Designing a nanobody against a bacterial universal stress protein

The site on this bacterial universal stress protein poses a problem of mixed chemistry. Leucine, isoleucine and tyrosine side chains lie among aspartates, lysines and exposed backbone, so a binder must cover greasy surface without stranding polar groups that would otherwise bond to water. All structures here are computed, and every change in binding is a prediction rather than a measurement.

The target sequence is: MTDYYKNILVPVDGSEQSYKAVDEAIRIARLNHAKLHVLTVKDINKYYGAVHKGIVETPGLDQLAQDILANSKDIIREQVEYETYEIAGKPKLRIVNFAEEEDKNIDLIVIGATGTDMFDRLLVGSTTNYVINHAPCNVIVIKK

The starting nanobody is: EVQLVESGGGLVQAGGSLRLSCVASGITLSYGLVAWYRQPPGNERDWVATITLRSTNYADSVKGRFTVSRDNAKNTLYLQMNSLEPEDTATYYCWDYLGDIWGQGTLVTVSS

Here is the predicted structure of the unmutated complex.
């Protein structure tokens, strides 16, 4: 029995690599009897509006977040203990802040090398690069 | 290079139909939120429709007349526009949330 990790953070953004990170996190969690914390961040900086009574909104962002978490739940099923989280903000900042929360006791982050906006799979995306450099714990980067 | 290219616009009579296409390169549309917007002449850009992983949503003004869909094999977003009205006259744009990128737009003119 490995006892290195108890609480594993898995950021998901809907990309193929983020779901592969969920798959790998499941394997690690099973070996360690760890809990998965599946986090999706609604990026408020990609905000733009439909003008309606002066109110500006991002149509579909909540639904996208719900869909991403639903797909993650379909992958995890009942293989390991997990919780899901939907937070608004800048992904790279919220991921690191989530890992720093004392109540979560995150001791590993499993994250895809790139998101859905990268066409060169050899590059590490800006979110992942930020998380590697600022996370308070070990980070495993999933390339493929 | 990430790029979105709209096509399929043109002149159509009221009551007619058009299908717009948005072809993506450098980004995969099937994993995220993609939307259609339109900008009527002299007005602000208005939201039309959104497609996510599992859901579609429409502005009230187009519900029941417009249908958004996606062809993952062609990395293409579609907007089927039926029962067109003169008020639908606009330049139509596609937008990708993850890339935060717009297409160049395609003009739709609906005549009386």

Residues are numbered sequentially along each chain, not by an antibody scheme. Substitutions are always in the binder, and each variant is built from and compared with the template, the best design so far.

The first variant combines T28W and L53Y. Thr28, in CDR1, grazes the target's Thr116, while Leu53, in CDR2, rests on its Asp67 and Ile68 and hydrogen bonds to Asp67 through the backbone. This variant is predicted to be much the weaker binder. It has no reliable pose; either larger ring could crowd the interface, but their effects cannot be separated.

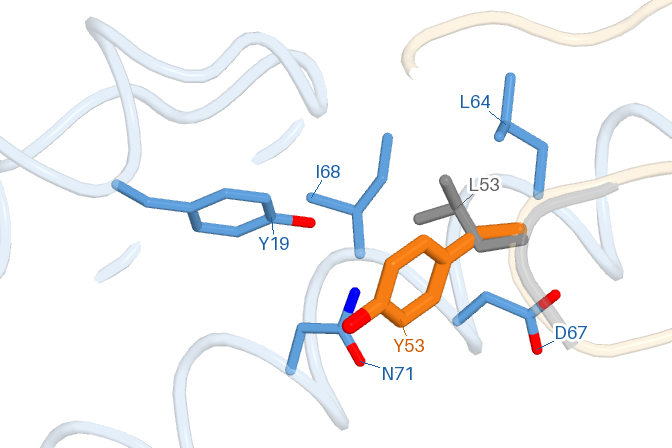
L53Y, laid onto the template's pose near target Leu64, Asp67 and Ile68, with the old side chain gray, the new one orange and target residues blue. Dashes in these pictures mark polar contacts in a single prediction; the discussion ignores those that don't recur across predictions.

Y97D changes a CDR3 tyrosine that lies against the target's Asp43, Lys46, Leu61 and Leu64, hydrogen bonding to the Asp43 backbone and, through its own backbone, to Lys46. The predicted verdict is strongly destabilizing. No dependable pose emerges. Aspartate is probably too short to fill this space, and it brings negative charge toward leucines and another aspartate.

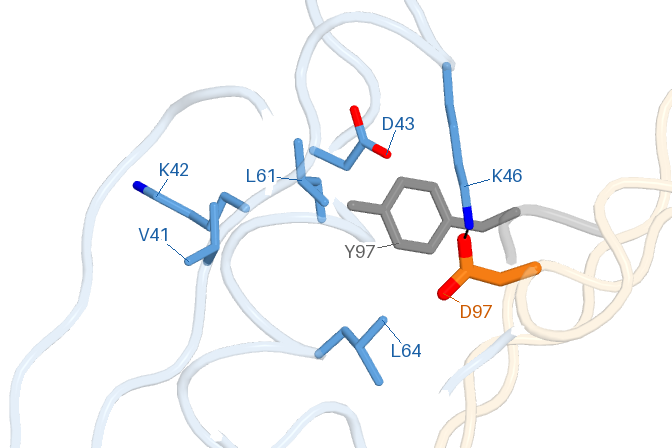
Y97D beside target Asp43, Lys46, Leu61 and Leu64.

Next come Y31A and R54Y. Tyr31, in CDR1, touches the target's Ser15, Glu16 and Thr116, hydrogen bonding to Glu16. Arg54, in CDR2, runs along target Asp67 and Ala70, with hydrogen bonds to Asp67 and Asn71 and a salt bridge to Asp74. This variant is expected to bind about as strongly as the template, which stays. Ala31 only brushes target Leu64, Tyr54 retains packing on Asp67, and the binder's Leu98 gains target Asp13 and Ser15. The lost polar bonds may be worth little, or the new contacts may compensate.

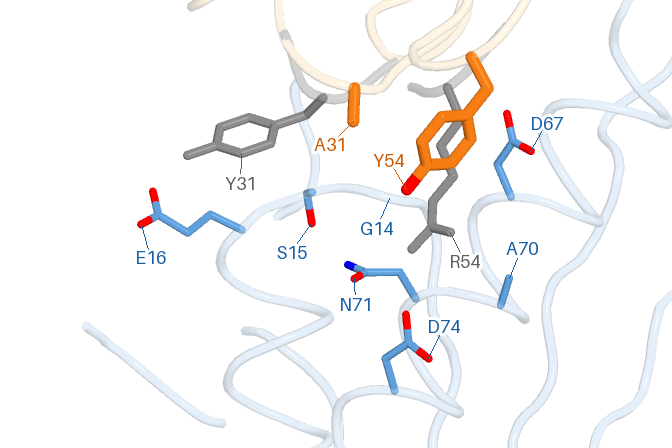
Y31A and R54Y with target Ser15, Glu16, Asp67, Asn71 and Asp74.

L33K replaces a CDR1 leucine seated on the target's Gly60 and Leu64. The computed result is a far weaker binder. Its placement is uncertain, but lysine would plausibly bury a charge on a patch with nothing to balance it.

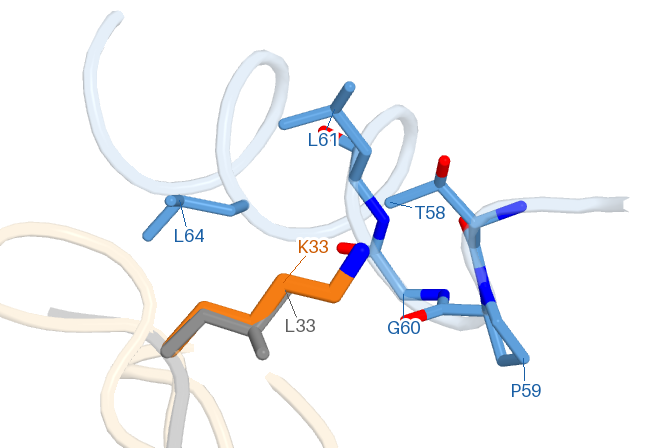
L33K, laid onto the template's pose near target Gly60, Leu61 and Leu64.

N57T and D100S arrive together. Asn57, in CDR2, skims the target's Gln63, and Asp100, in CDR3, leans on its Lys46. The pair is predicted to stabilize binding and becomes the template. Thr57 has no steady contact and Ser100 just reaches Lys46. Elsewhere, binder Thr52 gains target Gln63 and binder Trp95 gains target Ala50, while Tyr31 loses its bond to Glu16. The benefit may be indirect, since the new residues' own contacts do not explain it.

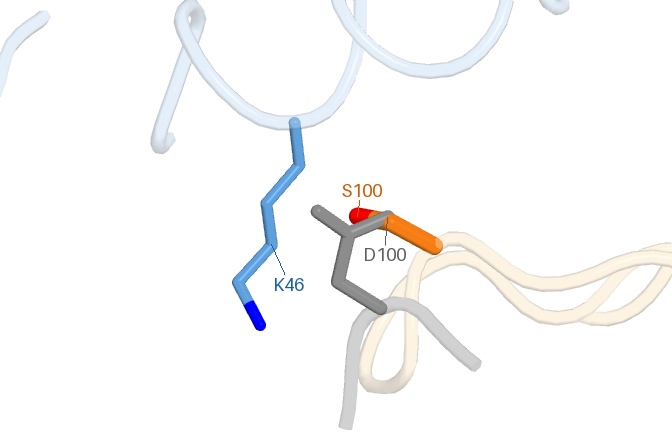
D100S beside target Lys46.

T50S is now paired with R54Y. Thr50, in CDR2, hydrogen bonds to the backbone of target Pro59, and Arg54 still engages Asp67, Ala70, Asn71 and Asp74. This variant is modelled as binding more weakly than the template, and no pose is convincing. R54Y appeared earlier without a net loss, which casts some suspicion on removing threonine's methyl group, but the template and accompanying substitution both differ.

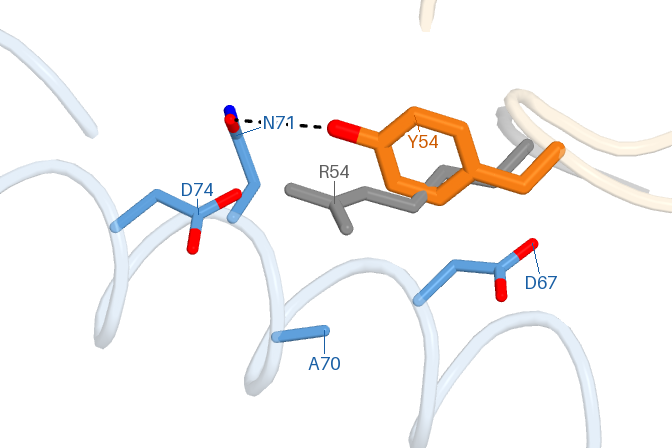
R54Y near target Asp67, Ala70, Asn71 and Asp74.

G26S and Y97I alter a CDR1 glycine that grazes target Phe119 and the tyrosine that bonds to the Asp43 backbone and covers Lys46, Leu61 and Leu64. The prediction is a much weaker binder, with no settled pose. Isoleucine is hydrophobic but lacks tyrosine's reach and hydroxyl, a likely cost, though Ser26 may contribute.

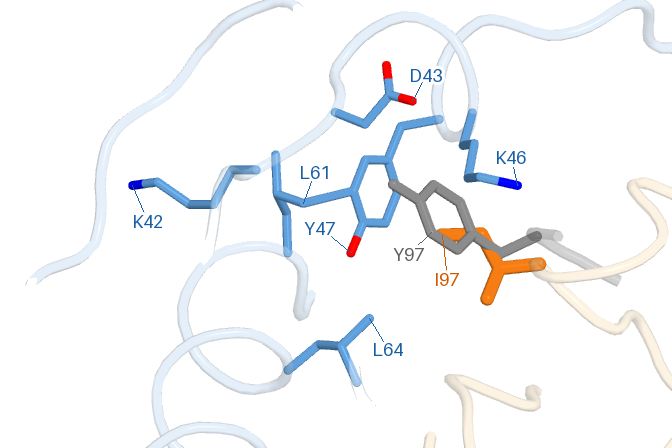
Y97I among target Asp43, Lys46, Leu61 and Leu64.

The next pair is T52I and S100Y. Thr52, in CDR2, touches the target's Gln63 and Leu64 and hydrogen bonds to Asp67, while Ser100 lightly meets Lys46. The computed effect is strongly destabilizing, and the binder cannot be placed with confidence. Isoleucine cannot supply threonine's side-chain hydrogen bond, and tyrosine adds considerable bulk; either could be responsible.

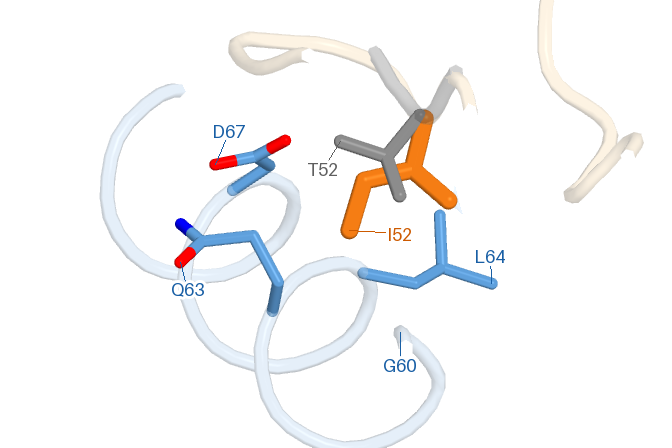
T52I, laid onto the template's pose near target Gln63, Leu64 and Asp67.

L53F changes the leucine that now covers the target's Leu64, Asp67 and Ile68, with a backbone hydrogen bond to Asp67. This variant is predicted to bind more strongly and becomes the template. Phe53 keeps that packing and extends to Asn71, although the backbone bond disappears. Binder Trp95 gains target Lys46 and Tyr47, while binder Tyr37 and Thr50 lose some contacts. The flat ring probably covers this helix face better. Tyrosine's poor showing here could reflect its hydroxyl or the accompanying T28W.

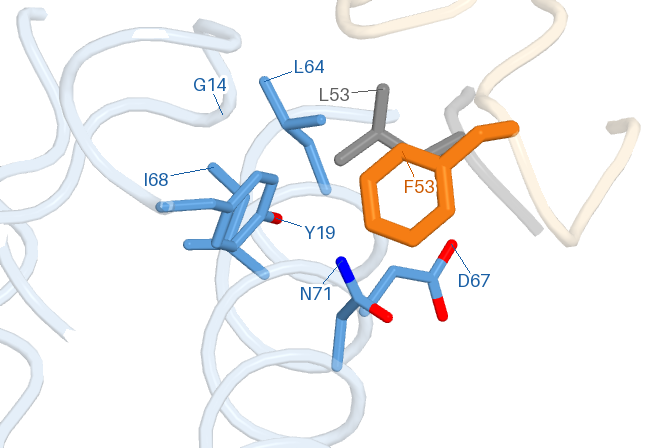
L53F against target Leu64, Asp67, Ile68 and Asn71.

V34L comes with Y97F. Val34, in CDR1, makes no steady target contact, whereas Tyr97 keeps its hydrogen bonds and now also touches target Tyr47. The variant is expected to be far the weaker binder. It lacks a trustworthy pose, leaving open whether the missing hydroxyl or a disturbance within the nanobody matters more.

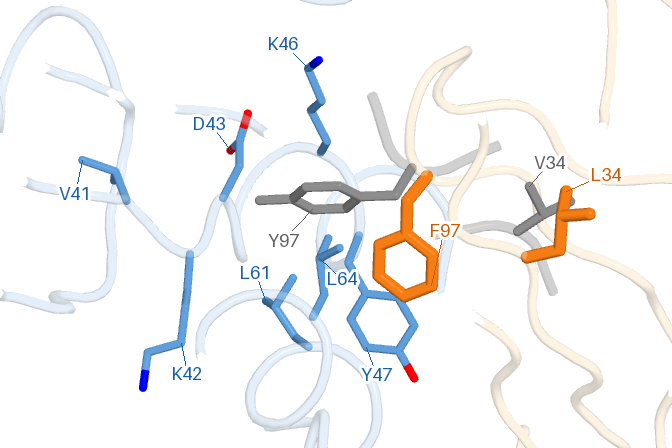
V34L and Y97F, with target Asp43, Lys46, Tyr47, Leu61 and Leu64.

R54K is combined with T57N, which restores the original asparagine. Arg54 lies on target Asp67 and Ala70 and forms a salt bridge with Asp74; Thr57 grazes Gly60. The predicted verdict is stabilizing, and both substitutions enter the template. Lys54 touches only Asp67 and Asn57 brushes Gln63, while binder Thr50 and Thr52 gain packing on target Pro59 and Gln63, respectively. CDR2 may sit better overall. Neither substitution can be credited alone, but the salt bridge appears dispensable.

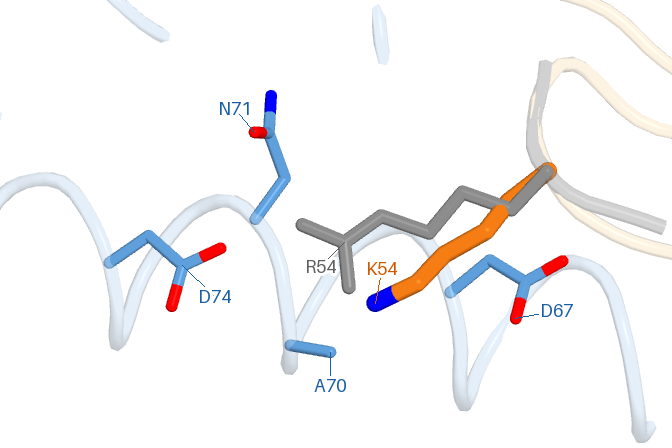
R54K near target Asp67, Ala70, Asn71 and Asp74.

Y97F is now made alone, removing only the hydroxyl from the residue that bonds to the target's Asp43 backbone and touches Lys46, Tyr47, Leu61 and Leu64. This variant is computed to bind far more weakly. Phe97 holds only Lys46 and Leu61, and the binder's Ser100 loses a hydrogen bond it has acquired to the Lys46 backbone. The hydroxyl probably anchors the ring and helps position the rest of CDR3.

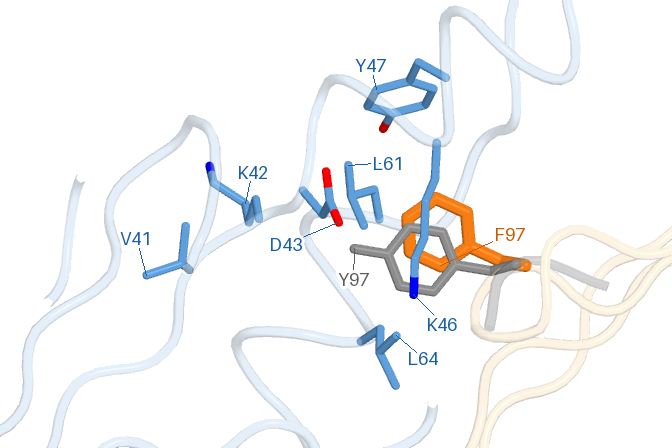
Y97F beside target Asp43, Lys46, Tyr47, Leu61 and Leu64.

W95L changes the CDR3 tryptophan resting on the target's Tyr47. The prediction is a much weaker binder, without a credible pose. Leucine presumably cannot replace the broad aromatic surface, which may also support the binder's own loop.

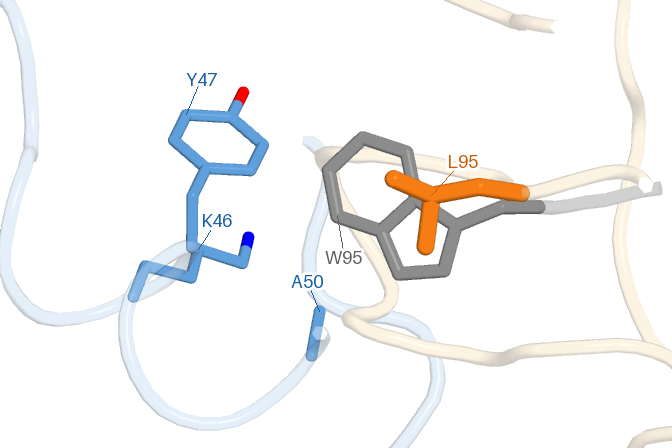
W95L near target Lys46, Tyr47 and Ala50.

Y97F is next joined by G99S. Tyr97 supplies the bond to the target's Asp43 backbone, while Gly99, also in CDR3, has no steady contact. The modelled effect is strongly destabilizing. Phe97 touches Lys46, Tyr47 and Leu61 but loses that bond, and Ser99 adds no lasting contact. The missing hydroxyl seems sufficient explanation.

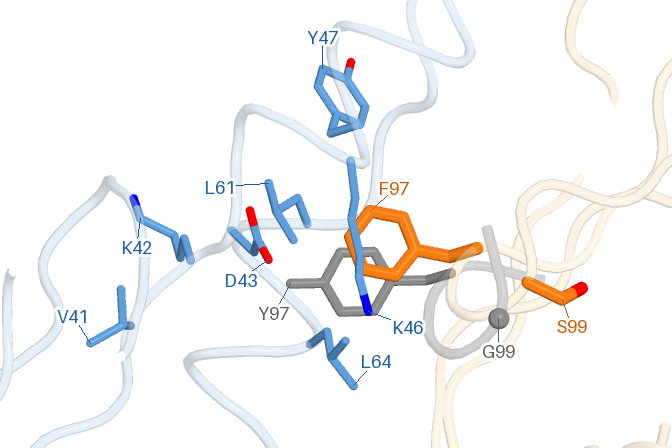
Y97F and G99S, with target Asp43, Lys46, Tyr47 and Leu61.

Another variant combines T50S and Y97F, changing the threonine on target Pro59 and Gly60 and the tyrosine bonded to Asp43. It is predicted to bind far more weakly than the template. Ser50 only skims Thr58 and Gly60. Phe97 keeps most of its packing, and binder Lys54 gains a salt bridge to target Asp74, yet these apparently cannot make up for the lost hydrogen bond and looser CDR2 contact.

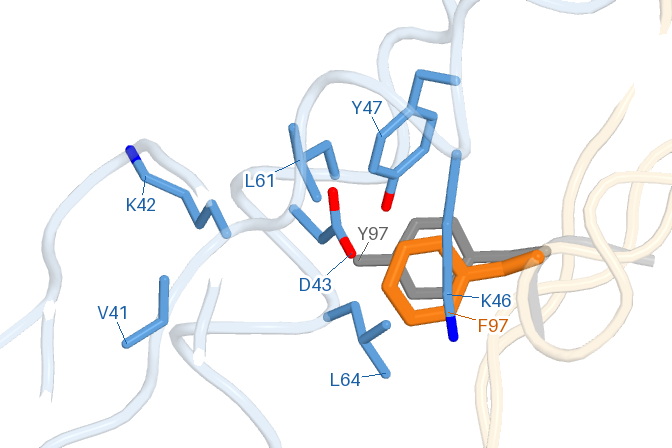
Y97F among target Asp43, Lys46, Tyr47, Leu61 and Leu64.

L33T and S100E replace the leucine on the target's Gly60 and Leu64 and the serine bonded to its Lys46 backbone. The expected result is a much weaker binder, with no secure pose. Threonine may underfill the nonpolar patch, and glutamate cannot donate serine's side-chain hydrogen bond, however attractive a nearby lysine looks. Their shares of the loss are unknown.

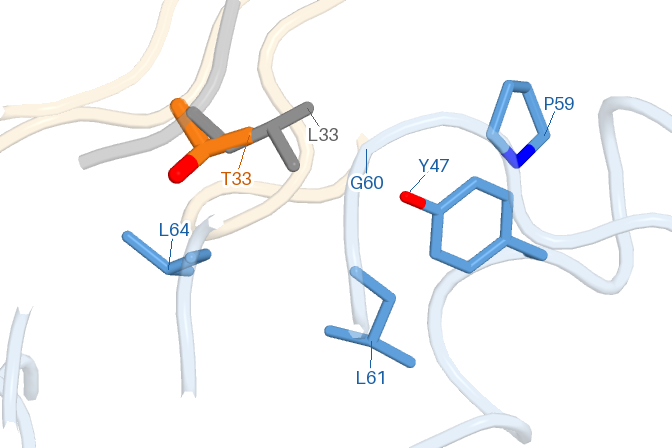
L33T, laid onto the template's pose near target Gly60, Leu61 and Leu64.

G32L accompanies Y97F. Gly32, in CDR1, grazes target Leu64, which Tyr97 also touches while bonding to Asp43. The predicted verdict is strongly destabilizing. Leu32 finds no steady contact, and Phe97 rests on Lys46, Leu61 and Leu64 without the Asp43 bond. Binder Ser100 again loses its bond to Lys46, consistent with CDR3 depending on the tyrosine hydroxyl.

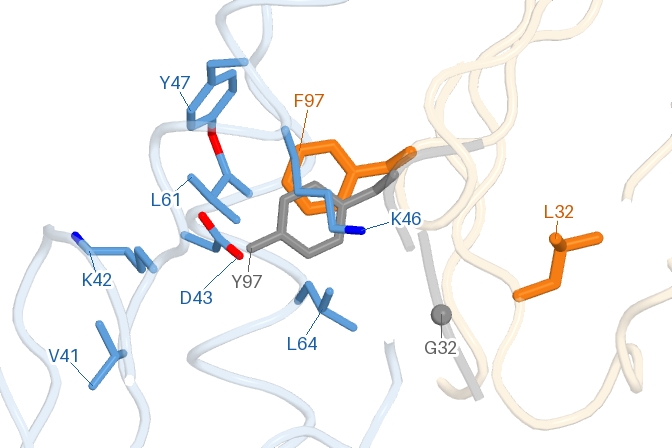
G32L and Y97F, with target Asp43, Lys46, Leu61 and Leu64.

The best design carries L53F, R54K and D100S, with position 57 back at asparagine. It is predicted to bind far more strongly than the starting nanobody, and its modelled interface is moderately confident.

Its sequence is: EVQLVESGGGLVQAGGSLRLSCVASGITLSYGLVAWYRQPPGNERDWVATITFKSTNYADSVKGRFTVSRDNAKNTLYLQMNSLEPEDTATYYCWDYLGSIWGQGTLVTVSS

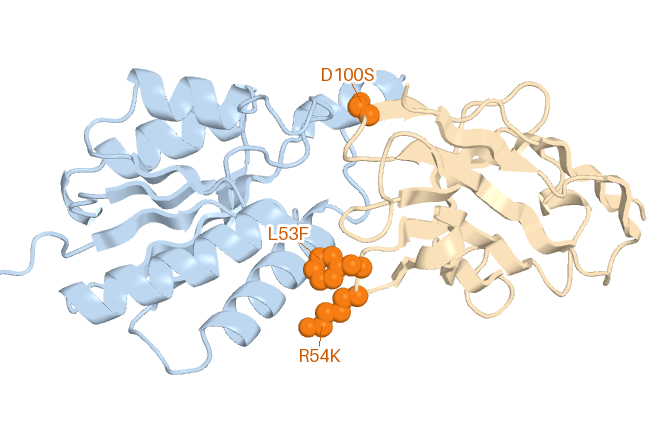
The final complex, with the target pale blue, the binder pale orange and side chains that differ from the start as orange spheres.

For this target, the predictions favor above all a tyrosine at binder position 97, its ring against the target's Lys46, Tyr47, Leu61 and Leu64 and its hydroxyl reaching the Asp43 backbone. Around it, they favor Trp95 on target Tyr47, Leu33 on target Gly60 and Leu64, and Phe53 across the helix from Leu64 to Asn71. With less certainty, since these positions changed only in pairs, they favor small hydroxyl-bearing residues at binder positions 50, 52 and 100, facing target Pro59, Asp67 and Lys46, respectively. Lysine suits position 54 without needing a salt bridge. They argue against charge at 33 or 97, shrinking Trp95, and giving up the Tyr97 hydroxyl, even when the ring remains.